A tryptophan marks this site on the group II truncated hemoglobin, beside a helical face that mixes proline, aromatic and acidic side chains. The binder is a 112-residue nanobody.

Target sequence: METARPKRRPSQVRARSRVDASLYDRMGGAVALRRLVRRFHELMETLPEAEAARAVLHVAPADLGPKLYEFLSGWLGGPELYTKRHGAPKLKRRHFLVPIGPAQRDGWLLCFRRAAEETIADPSVVAEMLPQIESLAHYLADHD

Starting nanobody: EVQLVESGGGLVQAGGSLRLSCVASGIDDSDGFTAWYRQPPGNERDWVATINDGNTYYADSVKGRFTVSRDNAKNTLYLQMNSLEPEDTATYYCWDVIRRIWGQGTLVTVSS

Structure prediction before any mutation:
Amino acid sequence: METARPKRRPSQVRARSRVDASLYDRMGGAVALRRLVRRFHELMETLPEAEAARAVLHVAPADLGPKLYEFLSGWLGGPELYTKRHGAPKLKRRHFLVPIGPAQRDGWLLCFRRAAEETIADPSVVAEMLPQIESLAHYLADHD
Amino acid sequence: EVQLVESGGGLVQAGGSLRLSCVASGIDDSDGFTAWYRQPPGNERDWVATINDGNTYYADSVKGRFTVSRDNAKNTLYLQMNSLEPEDTATYYCWDVIRRIWGQGTLVTVSS
């Protein structure tokens, strides 16, 4: 009597198990994260709901996208790009990532949510990620 | 320094209930201290539930059976687990999403 088990794929470097797979890997890595950040900034520039956030972030350098990308890479379990360039993150001094104030934060979150839903194919990844991004945004925006 | 300590795990029969606690120390606010994950034996660590500002979020596999809550006065995160199934057997972890810190875990075993 023989129970057949599926054979493992020959000679390929195995992808990590799901327990080891980060949100970064499961969303599609660097390519997907760049798409998310690009779309997020497009929405921040164009959506009326982002007006309050846009007003406090106006005159921002054209490279604000790279800073958000670098931070989120490490935050989501990918390469620690921000730490390599800027040292260990001090989250309460990172208001350039999320603006201070409830209206500003809510606009920021709307843009992030829409960008994530548009660019991430797996809804389970979005469902896990968005509440954690919300926690981060509320934490950063709660300065007086 | 921040420490997260889970408790309340144990052996329970299928259909039963269990309440997990996670006590946080060394933090000046609990906004990042928001989530439960679980790791079945030999498998991935899976997201279970998140609470932020009173809003709760659940993985599809636990919706309707599990309830996450927080007591800010006690700096404690709770997971009420009802209608437990053998597939819920895992080490349960709390997670501070801001500080990126895991607790040590508490084992839940659901027997048939």

All structures and outcomes here are computed predictions, not measurements. Numbering is sequential along each chain, not an antibody scheme. Mutations are always in the binder, and "the reference" is the best design so far.

### Design 1: p.Phe33Tyr

Phe33 in CDR1 has no steady target contact. Here's my read on p.Phe33Tyr: probably a large loss in predicted affinity. Tyr33 finds no steady partner either, and the nanobody docks differently. The contacts don't explain why.

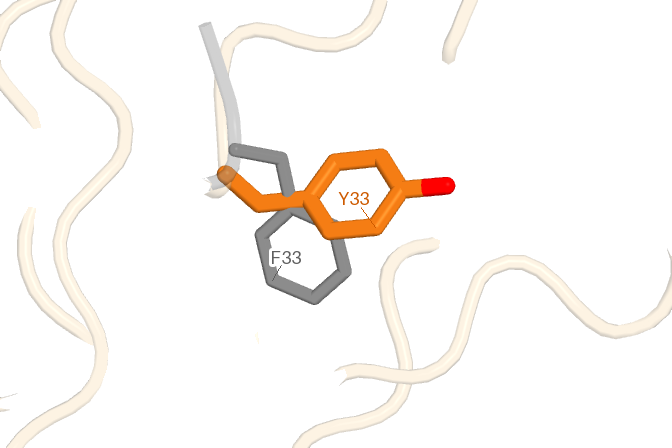
p.Phe33Tyr, with the old binder overlaid on the new pose: old side chain gray, new orange, and no target residues (blue in other close-ups) near enough to draw. Each close-up shows one of several predicted models, with close polar atoms joined by dashes; the text counts only contacts that most of the models share.

### Design 2: p.Thr50Ser, p.Tyr57Asn, p.Ile98His

In CDR2, Thr50 and Tyr57 rest on target Pro131, and Tyr57 hydrogen-bonds to Glu134. Ile98 in CDR3 sits against target Leu91, Leu136 and Tyr139. These mutations are predicted to render the binder much less potent than the reference. No reliable complex emerges, plausibly because smaller or more polar side chains weaken two nonpolar contact patches at once.

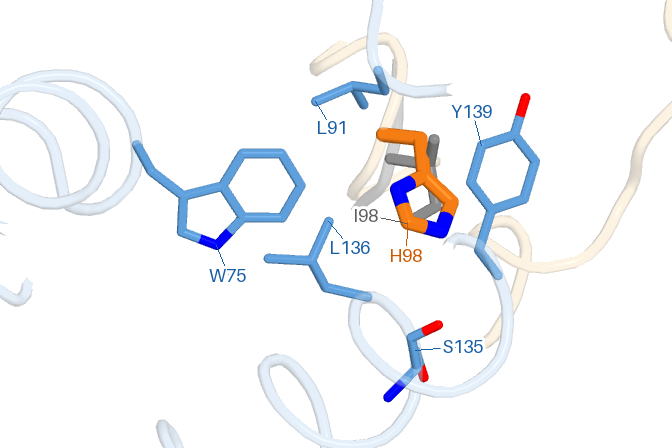
p.Ile98His overlaid on the reference pose, near target Leu91, Leu136 and Tyr139.

### Design 3: p.Tyr57Asn

Now only Tyr57, the partner of target Pro131 and Glu134, changes. Our model suggests that this greatly hinders recognition. The binder shifts, Asn57 hydrogen-bonds to target Asp142, and framework Tyr37 loses target Glu128 and Gln132. New CDR3 contacts apparently cannot compensate. I infer that the tyrosine helps position the nanobody along the helix.

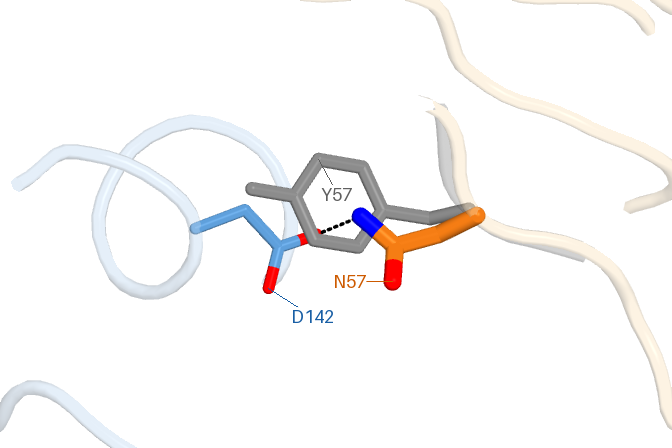
p.Tyr57Asn near target Asp142, with the old binder overlaid on the new pose.

### Design 4: p.Gly54Arg

Gly54 in CDR2 makes no lasting contact. My read: probably a gain in predicted affinity, so this becomes the reference. Arg54 lies against target His138, and the adjusted pose brings binder Phe33 onto His138 and Tyr139, and binder Tyr57 against Glu134. The extra packing seems to outweigh having target Arg105, another positive charge, nearby.

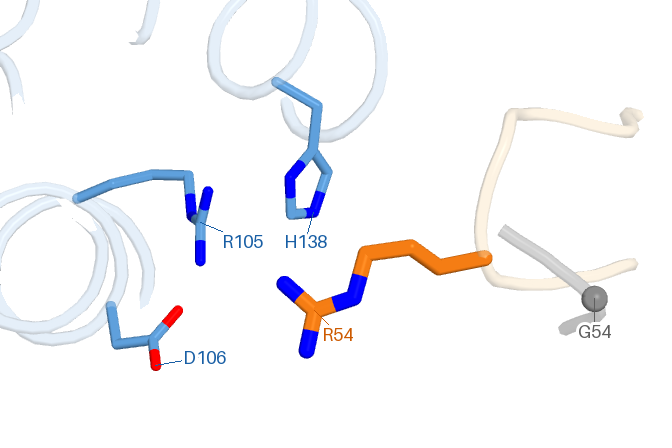
p.Gly54Arg with target Arg105, Asp106 and His138.

### Design 5: p.Asn52Leu, p.Tyr57Leu, p.Arg100Thr

Asn52 and Tyr57 in CDR2 both hydrogen-bond to target Glu134. Arg100 in CDR3 leans on target Trp75 and bonds to its backbone and to Gln132. This trio may make the modelled binder far less potent. It cannot be placed confidently. Leucine side chains cannot hydrogen-bond and threonine has little reach, so any of the three could contribute.

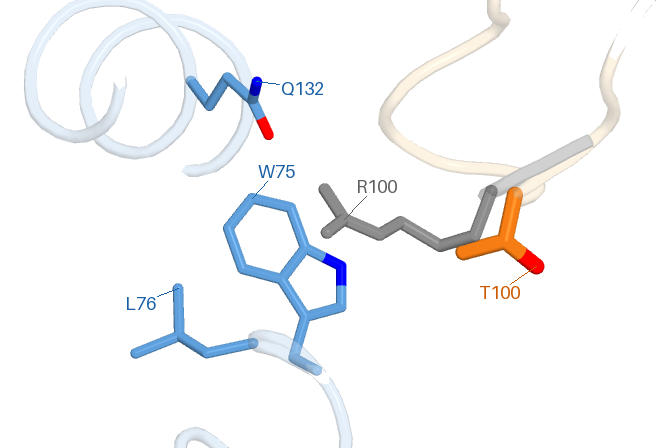
p.Arg100Thr overlaid on the reference pose, near target Trp75, Leu76 and Gln132.

### Design 6: p.Trp95Gln, p.Ile98Thr, p.Arg100Leu

Within CDR3, Trp95 grazes target Gln132, Ile98 meets Ser135 and Tyr139, and Arg100 holds Trp75 and Gln132. The model suggests that these mutations severely hinder recognition. The docking is uncertain, perhaps because the loop gives up both nonpolar bulk and hydrogen bonds.

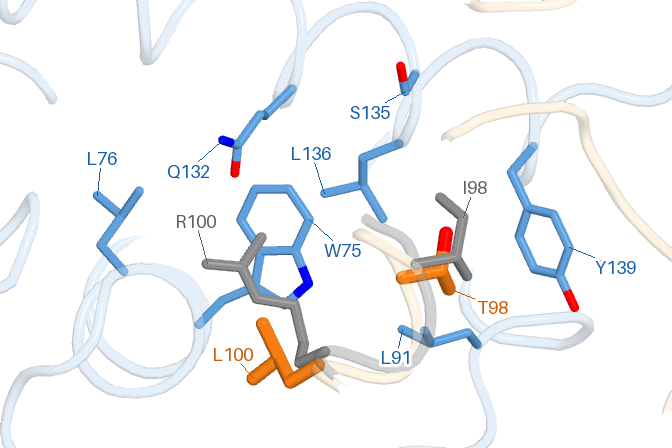
p.Arg100Leu and p.Ile98Thr overlaid on the reference pose, near target Trp75, Gln132 and Tyr139.

### Design 7: p.Phe33Tyr, p.Val97Ile, p.Arg100Gln

Phe33 now touches target Ser135, His138 and Tyr139, while Val97 and Arg100 in CDR3 contact target Trp75 and Gln132. I read this as a probable gain in computed affinity, and all three join Arg54 in the reference.

Tyr33 rests on Ser135 and Tyr139, Ile97 adds Ser135 to the valine's contacts, and Gln100 keeps the Trp75 packing and backbone bond. Isoleucine's extra carbon may improve the fit, but the pose shifts and this design alone cannot assign credit.

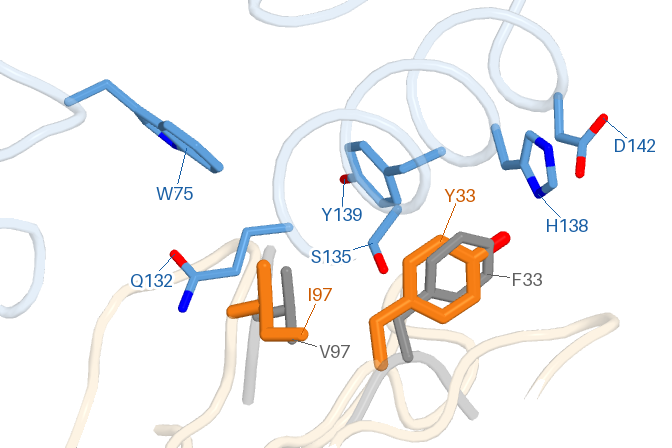
p.Phe33Tyr and p.Val97Ile with target Trp75, Gln132, Ser135 and Tyr139.

### Design 8: p.Asp29Glu, p.Asp31Val, p.Gln100Asn

In CDR1, Asp29 has no steady partner and Asp31 only brushes target His143. Gln100 holds target Trp75. Predicted binding comes out much less potent than the reference's, with no dependable pose. Asparagine may be too short to reach the Trp75 backbone, though the CDR1 mutations could also matter.

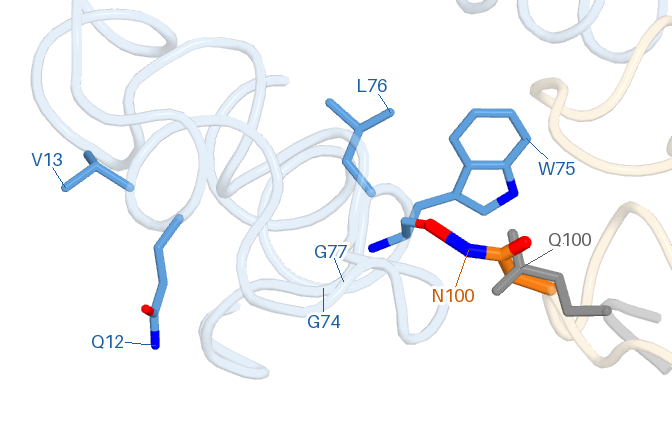
p.Gln100Asn with target Gly74, Trp75 and Leu76.

### Design 9: p.Tyr33Phe

This removes the hydroxyl from the ring lying on target Ser135 and Tyr139. Our model suggests that it sharply hinders recognition, leaving no convincing complex. Tyr33 therefore matters in this reference, although it hurt in design 1. Its value probably depends on the mutations accumulated since, and with no hydrogen bond to the target, its contacts don't explain the effect.

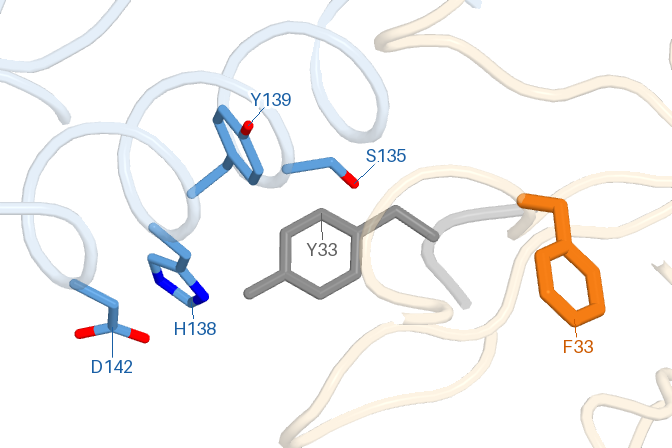
p.Tyr33Phe overlaid on the reference pose, near target Ser135, His138 and Tyr139.

### Design 10: p.Gly32Asp

Gly32 in CDR1 has no consistent target contact. My read is probably a large drop in predicted affinity. Without a trustworthy pose, I can only guess that the loop needs glycine's flexibility or tolerates another negative charge poorly.

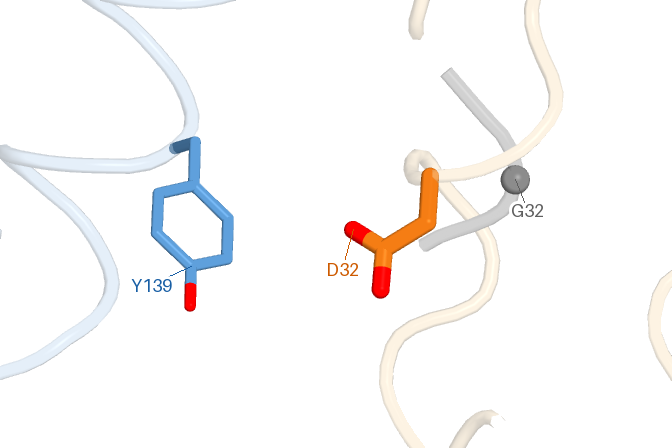
p.Gly32Asp overlaid on the reference pose, near target Tyr139.

### Design 11: p.Asp29Glu, p.Tyr57Asp, p.Ile98Thr

Asp29 lacks a steady partner, Tyr57 covers target Pro131 and Glu134, and Ile98 touches target Leu136 and Tyr139. These mutations are expected to leave the binder far less potent. The model settles on no clear arrangement. Asp57 might repel Glu134, and Thr98 offers less hydrophobic surface.

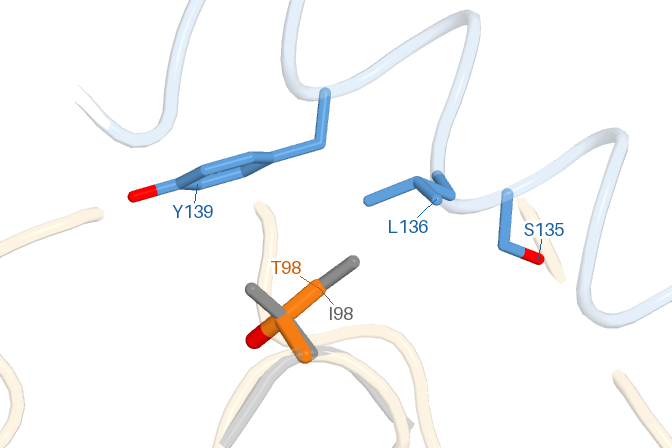
p.Ile98Thr overlaid on the reference pose, near target Ser135, Leu136 and Tyr139.

### Design 12: p.Asp53Asn, p.Asn55Pro, p.Tyr57Phe

In CDR2, Asp53 hydrogen-bonds to target His138, and Asn55 and Tyr57 to target Glu134. The model suggests that this set hinders recognition, though less drastically than the earlier losses. Phe57 keeps Pro131, but Asn53 and Pro55 disengage, and binder Asn52 also loses its Glu134 bond. A new bond from binder Gln39 to target Asp20 apparently cannot replace that network.

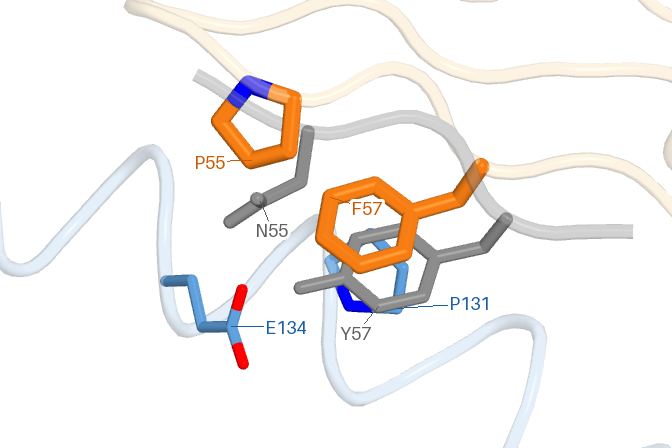
p.Tyr57Phe and p.Asn55Pro with target Pro131 and Glu134.

### Design 13: p.Tyr33His, p.Asn55Tyr, p.Tyr57Phe

Tyr33 lies on target Ser135 and Tyr139, while Asn55 and Tyr57 bond to target Glu134. I'd call this a probable large loss in modelled affinity. His33 bonds to Ser135 but leaves Tyr139, Tyr55 merely skims Glu134, and Phe57 retains only Pro131. Framework Arg45 also loses its salt bridge to target Asp20, so the damage looks distributed.

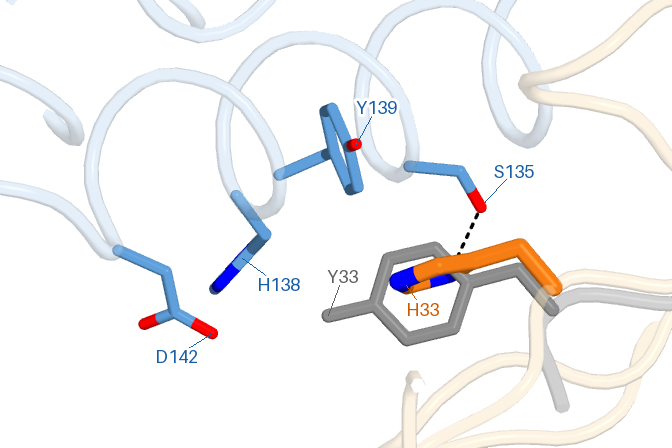
p.Tyr33His with target Ser135, His138 and Tyr139.

### Design 14: p.Asp28Thr

Asp28 in CDR1 makes no persistent contact. The mutation may leave the modelled binder about equally potent, so the reference stays. The pose shifts, but Thr28 finds no partner either, which probably explains the tolerance.

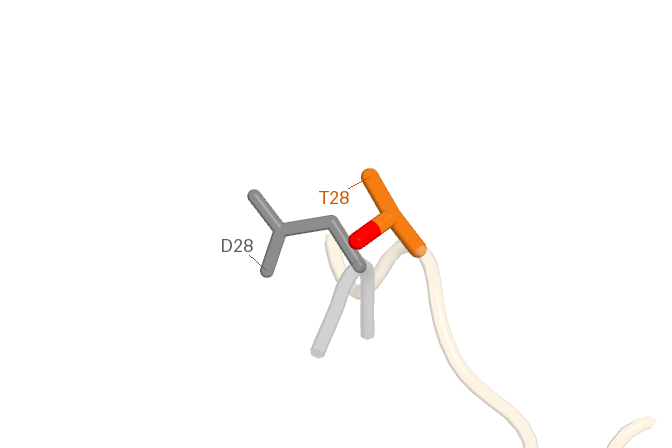
p.Asp28Thr, with no target residue near enough to draw.

### Design 15: p.Asp53Tyr, p.Tyr57Asp, p.Ile98Leu

Asp53 engages target His138 near Asp142, Tyr57 covers target Pro131 and Glu134, and Ile98 meets target Leu136 and Tyr139. Our model suggests that these mutations strongly hinder recognition. No reliable pose results. An acid facing Glu134 is again suspect, but its effect isn't isolated.

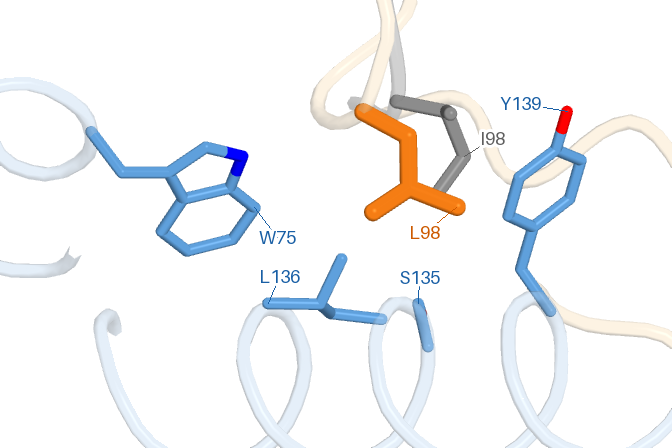
p.Ile98Leu overlaid on the reference pose, near target Trp75, Leu136 and Tyr139.

### What the predictions favor

Design 7 is the best overall, carrying p.Phe33Tyr, p.Gly54Arg, p.Val97Ile and p.Arg100Gln. Its interface is confidently modelled, and its predicted binding is far better than the starting nanobody's.

Final sequence: EVQLVESGGGLVQAGGSLRLSCVASGIDDSDGYTAWYRQPPGNERDWVATINDRNTYYADSVKGRFTVSRDNAKNTLYLQMNSLEPEDTATYYCWDIIRQIWGQGTLVTVSS

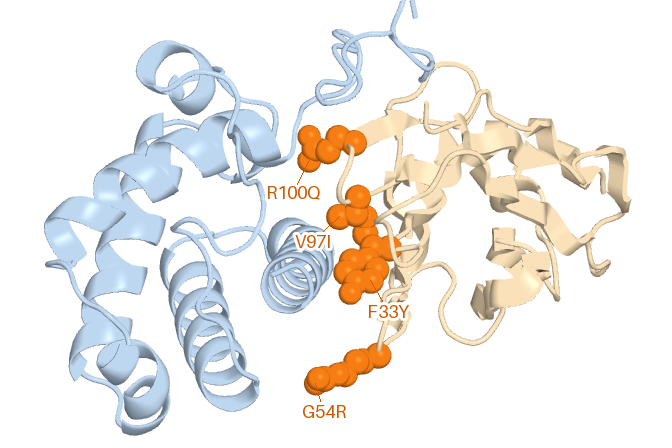
The final complex, with the target pale blue, the binder pale orange and mutated side chains as orange spheres.

In CDR2, the predictions favor Tyr57 over target Pro131, hydrogen-bond donors at 52, 55 and 57 around target Glu134, and Asp53 and Arg54 against target His138. In CDR3, they favor branched hydrophobic residues at 97 and 98 for target Trp75, Leu136 and Tyr139, plus a long donor at 100 for the Trp75 backbone. Tyr33 suits this combination but not the starting one. Framework Tyr37 and Trp47 contact target Glu128, while Arg45 pairs with target Asp20.

They disfavor shrinking Tyr57, putting aspartate at 32, or reverting Tyr33 in the final background. Stripping the Glu134 bonds, making position 98 polar and shortening position 100 also look worth avoiding, though that evidence comes from combined mutations.